Student: What chemical problem does this site on the Shinella DUF982 domain-containing protein pose?

Tutor: Its largely helical surface mixes alanine, leucine, methionine and tyrosine with charged side chains. A binder must cover the greasy parts without stranding charges away from water. Every structure and binding effect we discuss is a computational prediction, not a measurement.

Student: The target sequence is: MPTTHWNRKLGILLPGALRPRFIEDIGNAMYVLAELWPVTYGKAYQRALAFCARALEGRGSAVRARLAFIAAAREARVQIVS

The starting binder, a nanobody, is: QVQLQESGGGLVQAGGSLRLSCAAAGRTDSIYIMGWFRQAPGKEREFVGTMAWSGDGTYYADSVKGRFIISRDNAKNTVYLQMNSLKPEDTAVYYCAAFVLDEERGRFALYWGQGTQVTVSS

Predicted structure:
Amino acid sequence: MPTTHWNRKLGILLPGALRPRFIEDIGNAMYVLAELWPVTYGKAYQRALAFCARALEGRGSAVRARLAFIAAAREARVQIVS
Amino acid sequence: QVQLQESGGGLVQAGGSLRLSCAAAGRTDSIYIMGWFRQAPGKEREFVGTMAWSGDGTYYADSVKGRFIISRDNAKNTVYLQMNSLKPEDTAVYYCAAFVLDEERGRFALYWGQGTQVTVSS
Repeated sequence: MPTTHWNRKLGILLPGALRPRFIEDIGNAMYVLAELWPVTYGKAYQRALAFCARALEGRGSAVRARLAFIAAAREARVQIVS
Repeated sequence: QVQLQESGGGLVQAGGSLRLSCAAAGRTDSIYIMGWFRQAPGKEREFVGTMAWSGDGTYYADSVKGRFIISRDNAKNTVYLQMNSLKPEDTAVYYCAAFVLDEERGRFALYWGQGTQVTVSS
């Protein structure tokens, strides 16, 4: 059964942020990608949006969405501080 | 291209209920997912729940699961957030959001309403 929650929260440090933001669900991940991300392009970025959207539709995997989000962070050089 | 307007906020006692509405206008056929977020003073905006625009799929943050229900009026471009068993911790400005698929650019855009205040007193 698909879920939208991650077992462990994921910390990221967005450019210019003083403190890490911690993400534990796909709704917040999608918000971060859509509104706070440093770029609006990239193969990993678009895959992360797609996997998050599918998970929110009930047609995806929270695990795959998390992995895609991590790949997008590496692509955009957004630091992961888990 | 999408305009959202929330309504229904107000003051309510702990244990009470309140229903928020979000009316969507404009290019509403491009909406992929409708969502509710909230922001308490001094805190980051947080996810509350989402509803798929073309189906019945709903998802909720753990903090509201079992207490909040998202629904949609099929005859209107309106999404509701029914908030039951309200707690002082639910006090926040509630925002409606539309995740719109921009097929030309292959990406999502996020549109927000103006927000509506919900205050839960003990």

Numbering is sequential along each chain, without an antibody scheme. Each round mutates the template, the best binder so far.

We begin with tyrosine 59 to glycine and leucine 110 to lysine. Tyr59, in CDR2, touches target Thr4 and Leu56 and hydrogen-bonds to the Gly58 backbone; Leu110, in CDR3, meets target Ala34 and Glu35. What is the expected affinity change?

Tutor: A decrease, with no reliable docking arrangement. Losing the ring or adding charge beside a nonpolar patch could each be responsible.

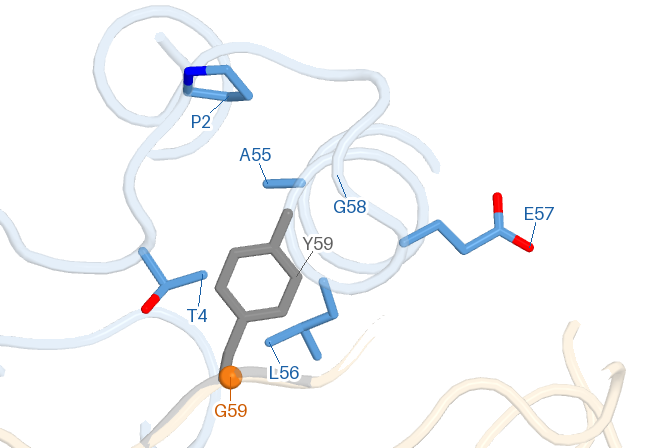
Tyrosine 59 to glycine, overlaid on the template's pose near target Thr4, Leu56 and Gly58, with the old side chain gray, the new orange and target residues blue. Throughout, dashed lines are the polar contacts of just the one model drawn; the text counts only contacts that most of the models share.

Student: Tyrosine 59 to valine comes with arginine 107 to lysine. Arg107, in CDR3, hydrogen-bonds to target Thr40. Is this a weaker or stronger predicted partner?

Tutor: Apparently neither. Val59 still covers target Thr4 and Leu56, while Lys107 only grazes Thr40 and Gln46. The lost hydrogen bonds seem dispensable here, perhaps because water replaces them.

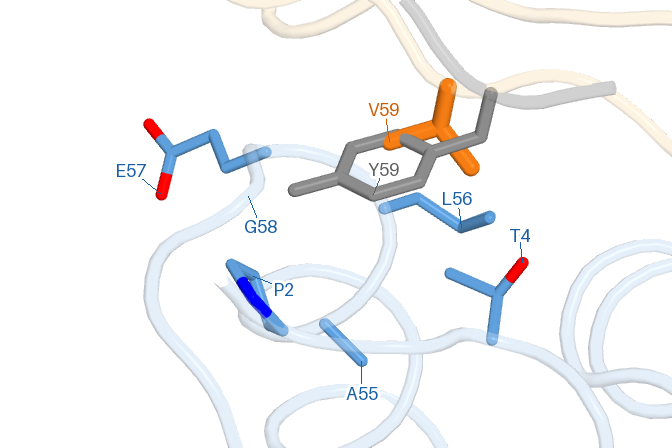
Tyrosine 59 to valine near target Thr4, Leu56 and Gly58.

Student: Which direction does modelled binding move with tyrosine 59 to tryptophan and leucine 110 to phenylalanine, enlarging the residues beside target Leu56 and Ala34?

Tutor: It stays about flat. Trp59 adds target Pro2 and hydrogen-bonds to the Leu56 backbone; Phe110 trades target Glu35 for Met30. Larger rings fit, evidently without net benefit.

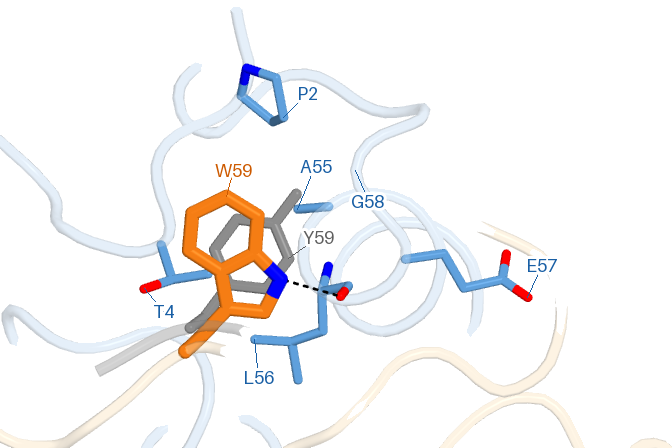
Tyrosine 59 to tryptophan near target Pro2, Thr4 and Leu56.

Student: Gly106, in CDR3, hardly reaches target Gln46. Does glycine 106 to arginine strengthen the predicted hold?

Tutor: No, it stays roughly where it is. Arginine also just brushes that glutamine, so its side chain probably remains in water.

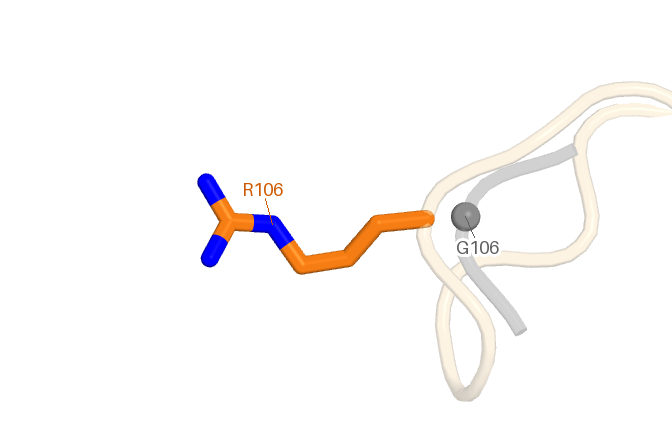
Glycine 106 to arginine, with no target residue close enough to draw.

Student: Could glycine 106 to threonine with phenylalanine 108 to tryptophan cost some grip? Phe108, in CDR3, rests on target Met30, Leu49 and Ala53.

Tutor: No, the computed grip is much as before. Thr106 remains peripheral, and Trp108 keeps target Leu49 and Ala53 while losing Met30. Another large hydrophobic ring seems acceptable.

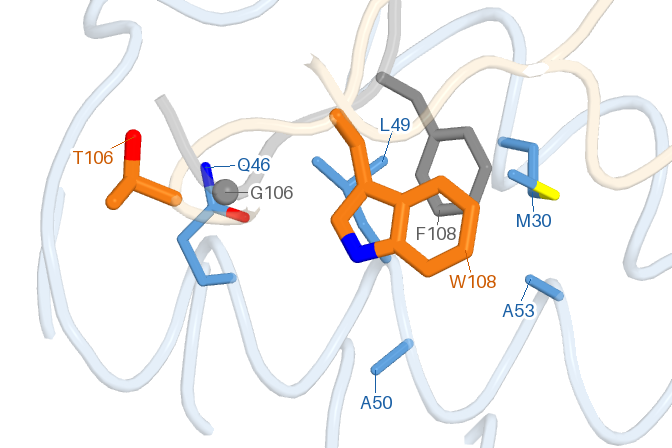
Phenylalanine 108 to tryptophan and glycine 106 to threonine near target Met30, Gln46, Leu49 and Ala53.

Student: Any penalty from tyrosine 32 to aspartate with glycine 57 to arginine? Tyr32, in CDR1, touches target Ala53 and hydrogen-bonds to Glu57; binder Gly57, in CDR2, has no lasting contact.

Tutor: None predicted, and no bonus either. Asp32 puts negative charge near target Glu57, Arg57 reaches target Gly58, and binder Tyr59 loses its hydrogen bond there. Gains and losses may cancel.

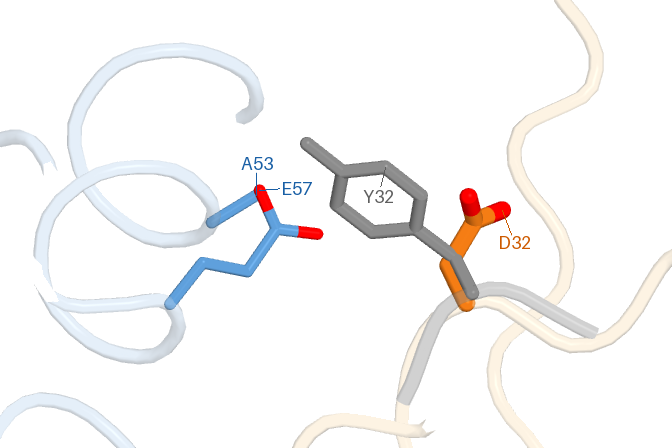
Tyrosine 32 to aspartate near target Ala53 and Glu57.

Student: Glycine 57 to tyrosine and glycine 106 to arginine both fill positions with little or no contact. How is affinity expected to change?

Tutor: It increases, making this the template. Tyr57 lies across target Leu56, Glu57 and Gly58, and Arg106 makes a backbone hydrogen bond with target Gln46, although binder Tyr59 and Arg107 lose hydrogen bonds. Since Arg106 alone is neutral, the ring covering the helix end is the likelier contributor, though they may cooperate.

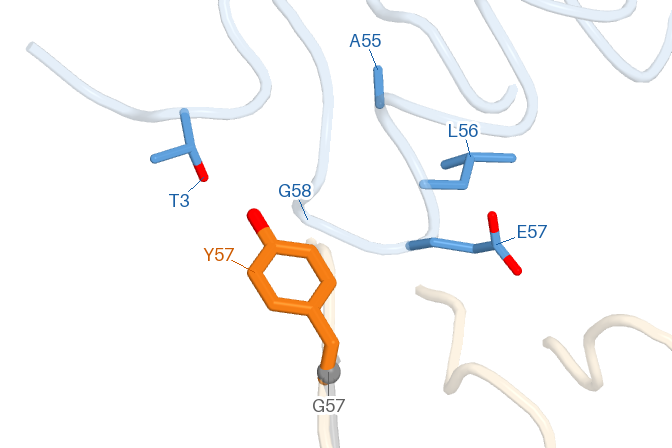
Glycine 57 to tyrosine near target Leu56, Glu57 and Gly58.

Student: Now tyrosine 57 to serine shrinks that ring, and leucine 110 to lysine replaces the residue against target Ala34 and Glu35. A weaker or stronger partner?

Tutor: Much weaker, it appears, and the prediction finds no dependable pose. Both Lys110 variants share that problem, casting suspicion on the lysine, but each also removes a tyrosine.

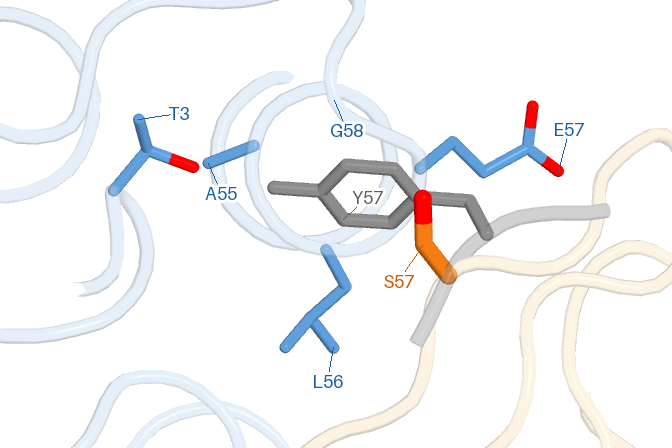
Tyrosine 57 to serine near target Leu56, Glu57 and Gly58.

Student: Met34, in the binder's CDR1, makes no steady contact. Which way does binding move with methionine 34 to isoleucine?

Tutor: Upward in the prediction, so the template takes Ile34. It makes no steady contact either, though binder Tyr59 now reaches target Asp25. The contacts hardly explain the gain; a branched side chain might brace the loops from within.

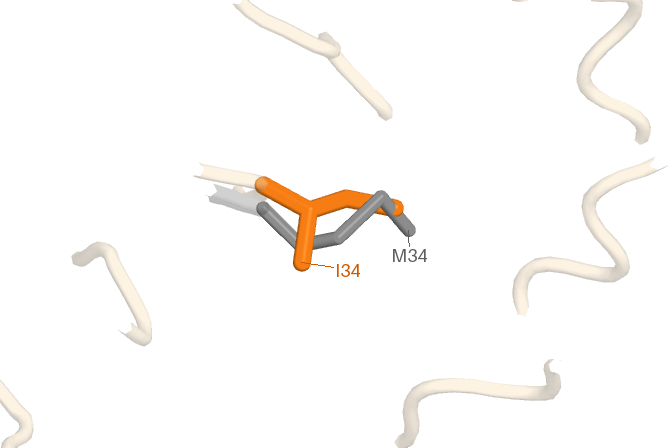
Methionine 34 to isoleucine, with no target residue within drawing range.

Student: Does alanine 52 to serine with phenylalanine 108 to tyrosine strengthen the hold? Ala52, in CDR2, touches target Glu57; Phe108 currently covers target Met30 and Ala53.

Tutor: No, predicted binding gets far weaker. Ser52 keeps its contact, but Tyr108 leaves target Met30 for Leu49 and Ala50, and binder Tyr57 and Tyr59 lose contacts. Either new hydroxyl could be costly to bury without a partner.

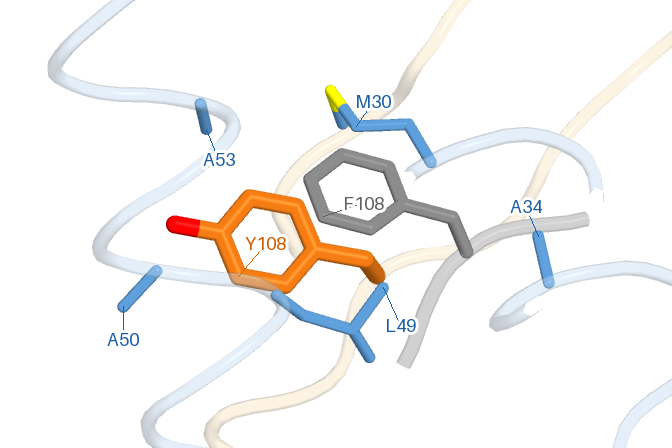
Phenylalanine 108 to tyrosine near target Met30, Leu49, Ala50 and Ala53.

Student: Tyr59 now touches target Thr4, Asp25, Ile26 and Leu56, hydrogen-bonding to the Thr4 and Ile26 backbones. Could tyrosine 59 to lysine cost grip?

Tutor: Yes, the modelled grip loosens greatly. Lys59 retains only target Thr4 and Leu56. Valine manages with those on the earlier template, so the trouble may be burying a charge, or a tyrosine that matters more now.

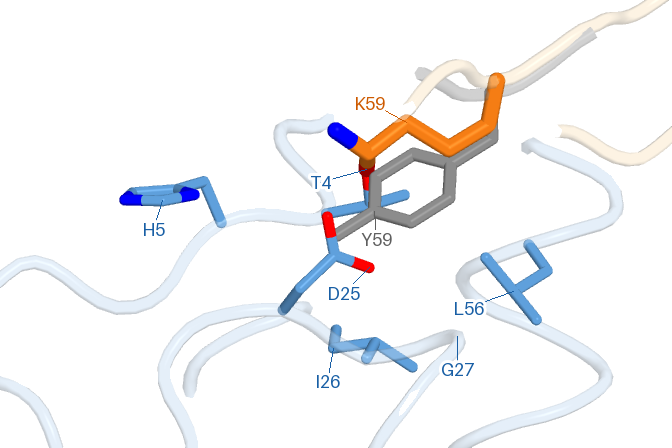
Tyrosine 59 to lysine near target Thr4, Asp25, Ile26 and Leu56.

Student: Any penalty from phenylalanine 108 to serine, replacing the ring on target Met30 and Ala53?

Tutor: Yes, a large predicted penalty. Ser108 touches only target Leu49, and binder Tyr32 loses its hold on target Glu57. With tryptophan tolerated earlier, this position seems to need hydrophobic bulk.

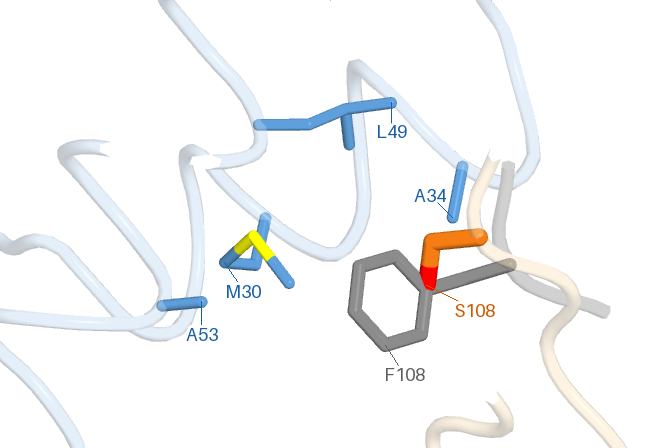
Phenylalanine 108 to serine near target Met30, Leu49 and Ala53.

Student: What affinity change is expected from tyrosine 32 to asparagine with leucine 110 to alanine? Tyr32 meets target Ala53 and Glu57; Leu110 now touches target Tyr31 and Glu35.

Tutor: An increase, and both mutations enter the template. The new residues scarcely touch the target, but binder Ile33 gains target Ala53 and Glu57, and binder Arg45 gains a backbone hydrogen bond with target Arg21. Trimming may let neighbours settle closer, though neither mutation can be credited separately.

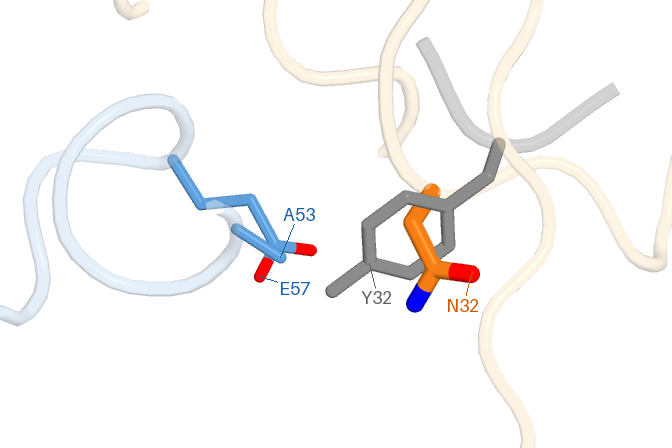
Tyrosine 32 to asparagine near target Ala53 and Glu57.

Student: In CDR3, Phe99 rests on target Met30 and Arg106 on target Gln46. Do phenylalanine 99 to tyrosine and arginine 106 to serine make a weaker or stronger partner?

Tutor: Far weaker, by prediction. Tyr99 still meets target Met30, while Ser106 only skims Gln46. A buried hydroxyl or the lost arginine contact might explain it, but such modest changes leave the size of the drop unclear.

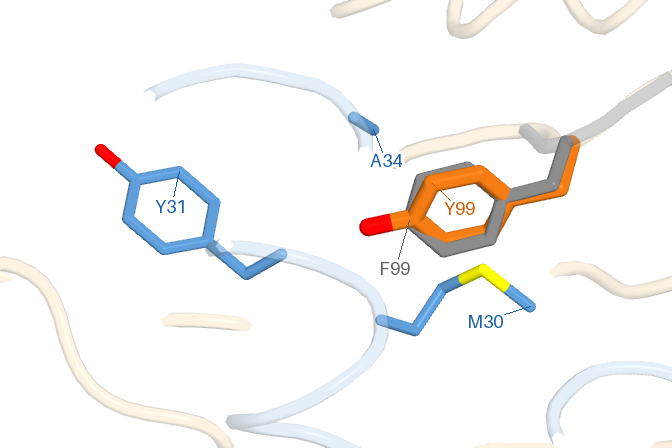
Phenylalanine 99 to tyrosine near target Met30, Tyr31 and Ala34.

Student: Where does binding go with isoleucine 33 to asparagine and tyrosine 59 to methionine? Ile33, in CDR1, covers target Ala53, Leu56 and Glu57; Tyr59 holds target Thr4, Asp25 and Leu56.

Tutor: Sharply downward, as computed. Asn33 hydrogen-bonds to the target's Leu56 backbone but gives up Ala53 and Glu57. Met59 loses target Asp25 and the hydrogen bond to Thr4. New polar bonds, including one from binder Asn32 to target Glu57, apparently cannot repay these losses.

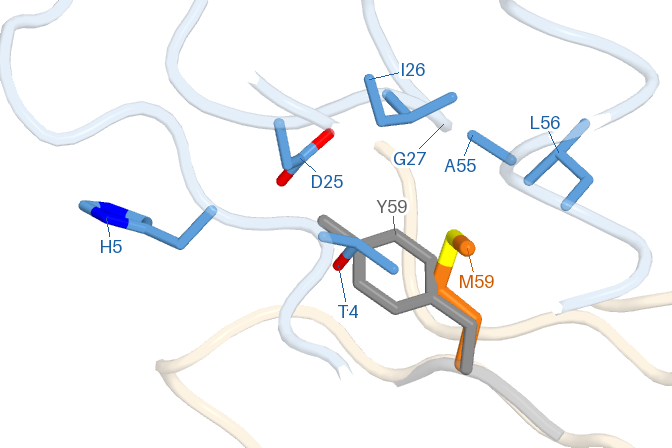
Tyrosine 59 to methionine near target Thr4, Asp25 and Leu56.

Student: Does phenylalanine 99 to glycine, removing the ring on target Met30, strengthen the hold?

Tutor: No, predicted binding weakens greatly. Gly99 has no stable contact, and binder Ile33, Arg45 and Leu101 lose contacts too. The ring probably both covers the methionine and supports the surrounding interface.

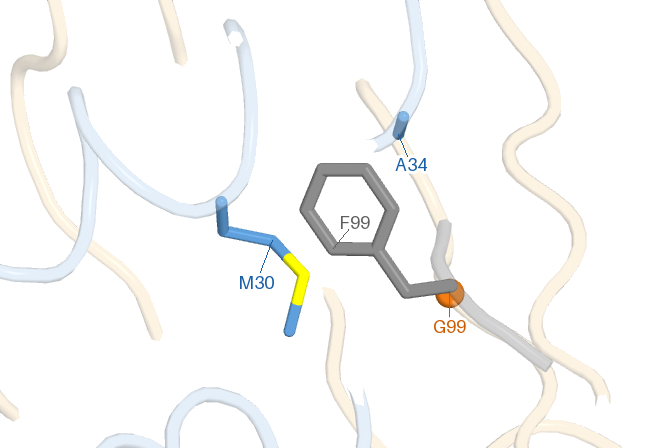
Phenylalanine 99 to glycine near target Met30 and Ala34.

Student: Could isoleucine 33 to alanine with tyrosine 57 to glycine cost grip? Both existing residues lean on target Leu56 and Glu57.

Tutor: Yes, the predicted grip loosens severely, leaving no convincing pose. Together they probably uncover the helix end, though their shares are unknown.

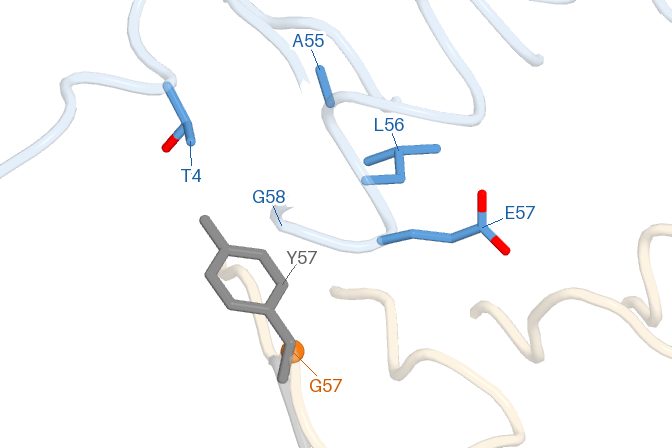
Tyrosine 57 to glycine, overlaid on the template's pose near target Leu56, Glu57 and Gly58.

Student: Any penalty from asparagine 32 to serine with alanine 52 to serine? Asn32 grazes target Glu57, and Ala52 sits against it.

Tutor: Yes, a predicted penalty. The serines keep similar contacts, but binder Tyr57 loses target Leu56, and binder Arg45 and Asp62 lose hydrogen bonds to target Arg21 and His5. Ser52 appears in both variants that pull Tyr57 off that leucine, making it suspect, though it never comes alone.

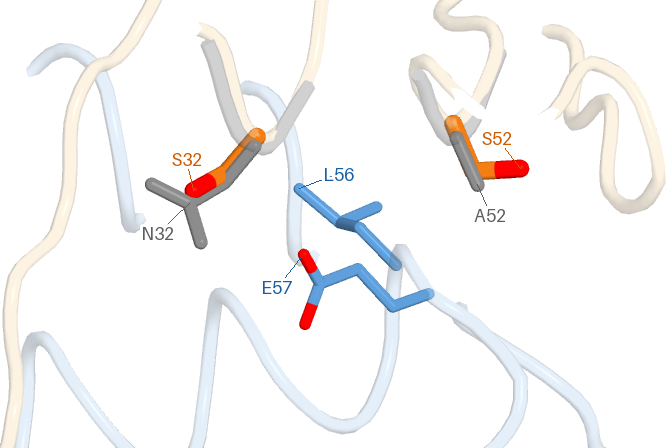
Alanine 52 to serine and asparagine 32 to serine near target Leu56 and Glu57.

Student: Which design is best overall?

Tutor: The template carrying Asn32, Ile34, Tyr57, Arg106 and Ala110, which has a confidently modelled interface and is predicted to bind far better than the start.

Its sequence is: QVQLQESGGGLVQAGGSLRLSCAAAGRTDSINIIGWFRQAPGKEREFVGTMAWSGDYTYYADSVKGRFIISRDNAKNTVYLQMNSLKPEDTAVYYCAAFVLDEERRRFAAYWGQGTQVTVSS

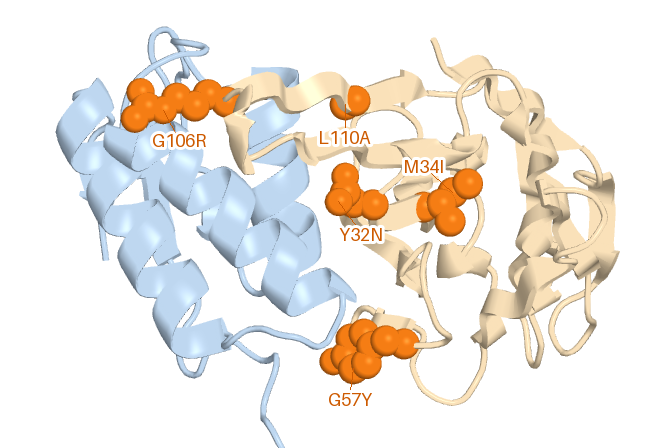
The whole final complex, target pale blue and binder pale orange, with side chains that differ from the start as orange spheres.

Student: So what does this target want from a binder?

Tutor: The predictions favor hydrophobic rings at binder positions 99 and 108, over target Met30 and its neighbours, and an uncharged residue at 59, with tyrosine serving well. Single mutations support those choices. Paired mutations suggest keeping nonpolar Ile33, aromatic Tyr57 and small Ala52 around target Leu56 and Glu57, and favor the smaller Asn32 and Ala110 together. Ile34 seems to help indirectly.

Other contacts go untested: framework Phe37, Phe47 and Trp112 cover the target's Gly27 to Glu35 stretch, while binder Glu44 and Glu103 form salt bridges with target Arg21 and Arg54.

The predictions argue against stripping the ring from 99 or 108 and against lysine at 59. Less certainly, they discourage lysine at 110 and added hydroxyls at 52, 99 or 108.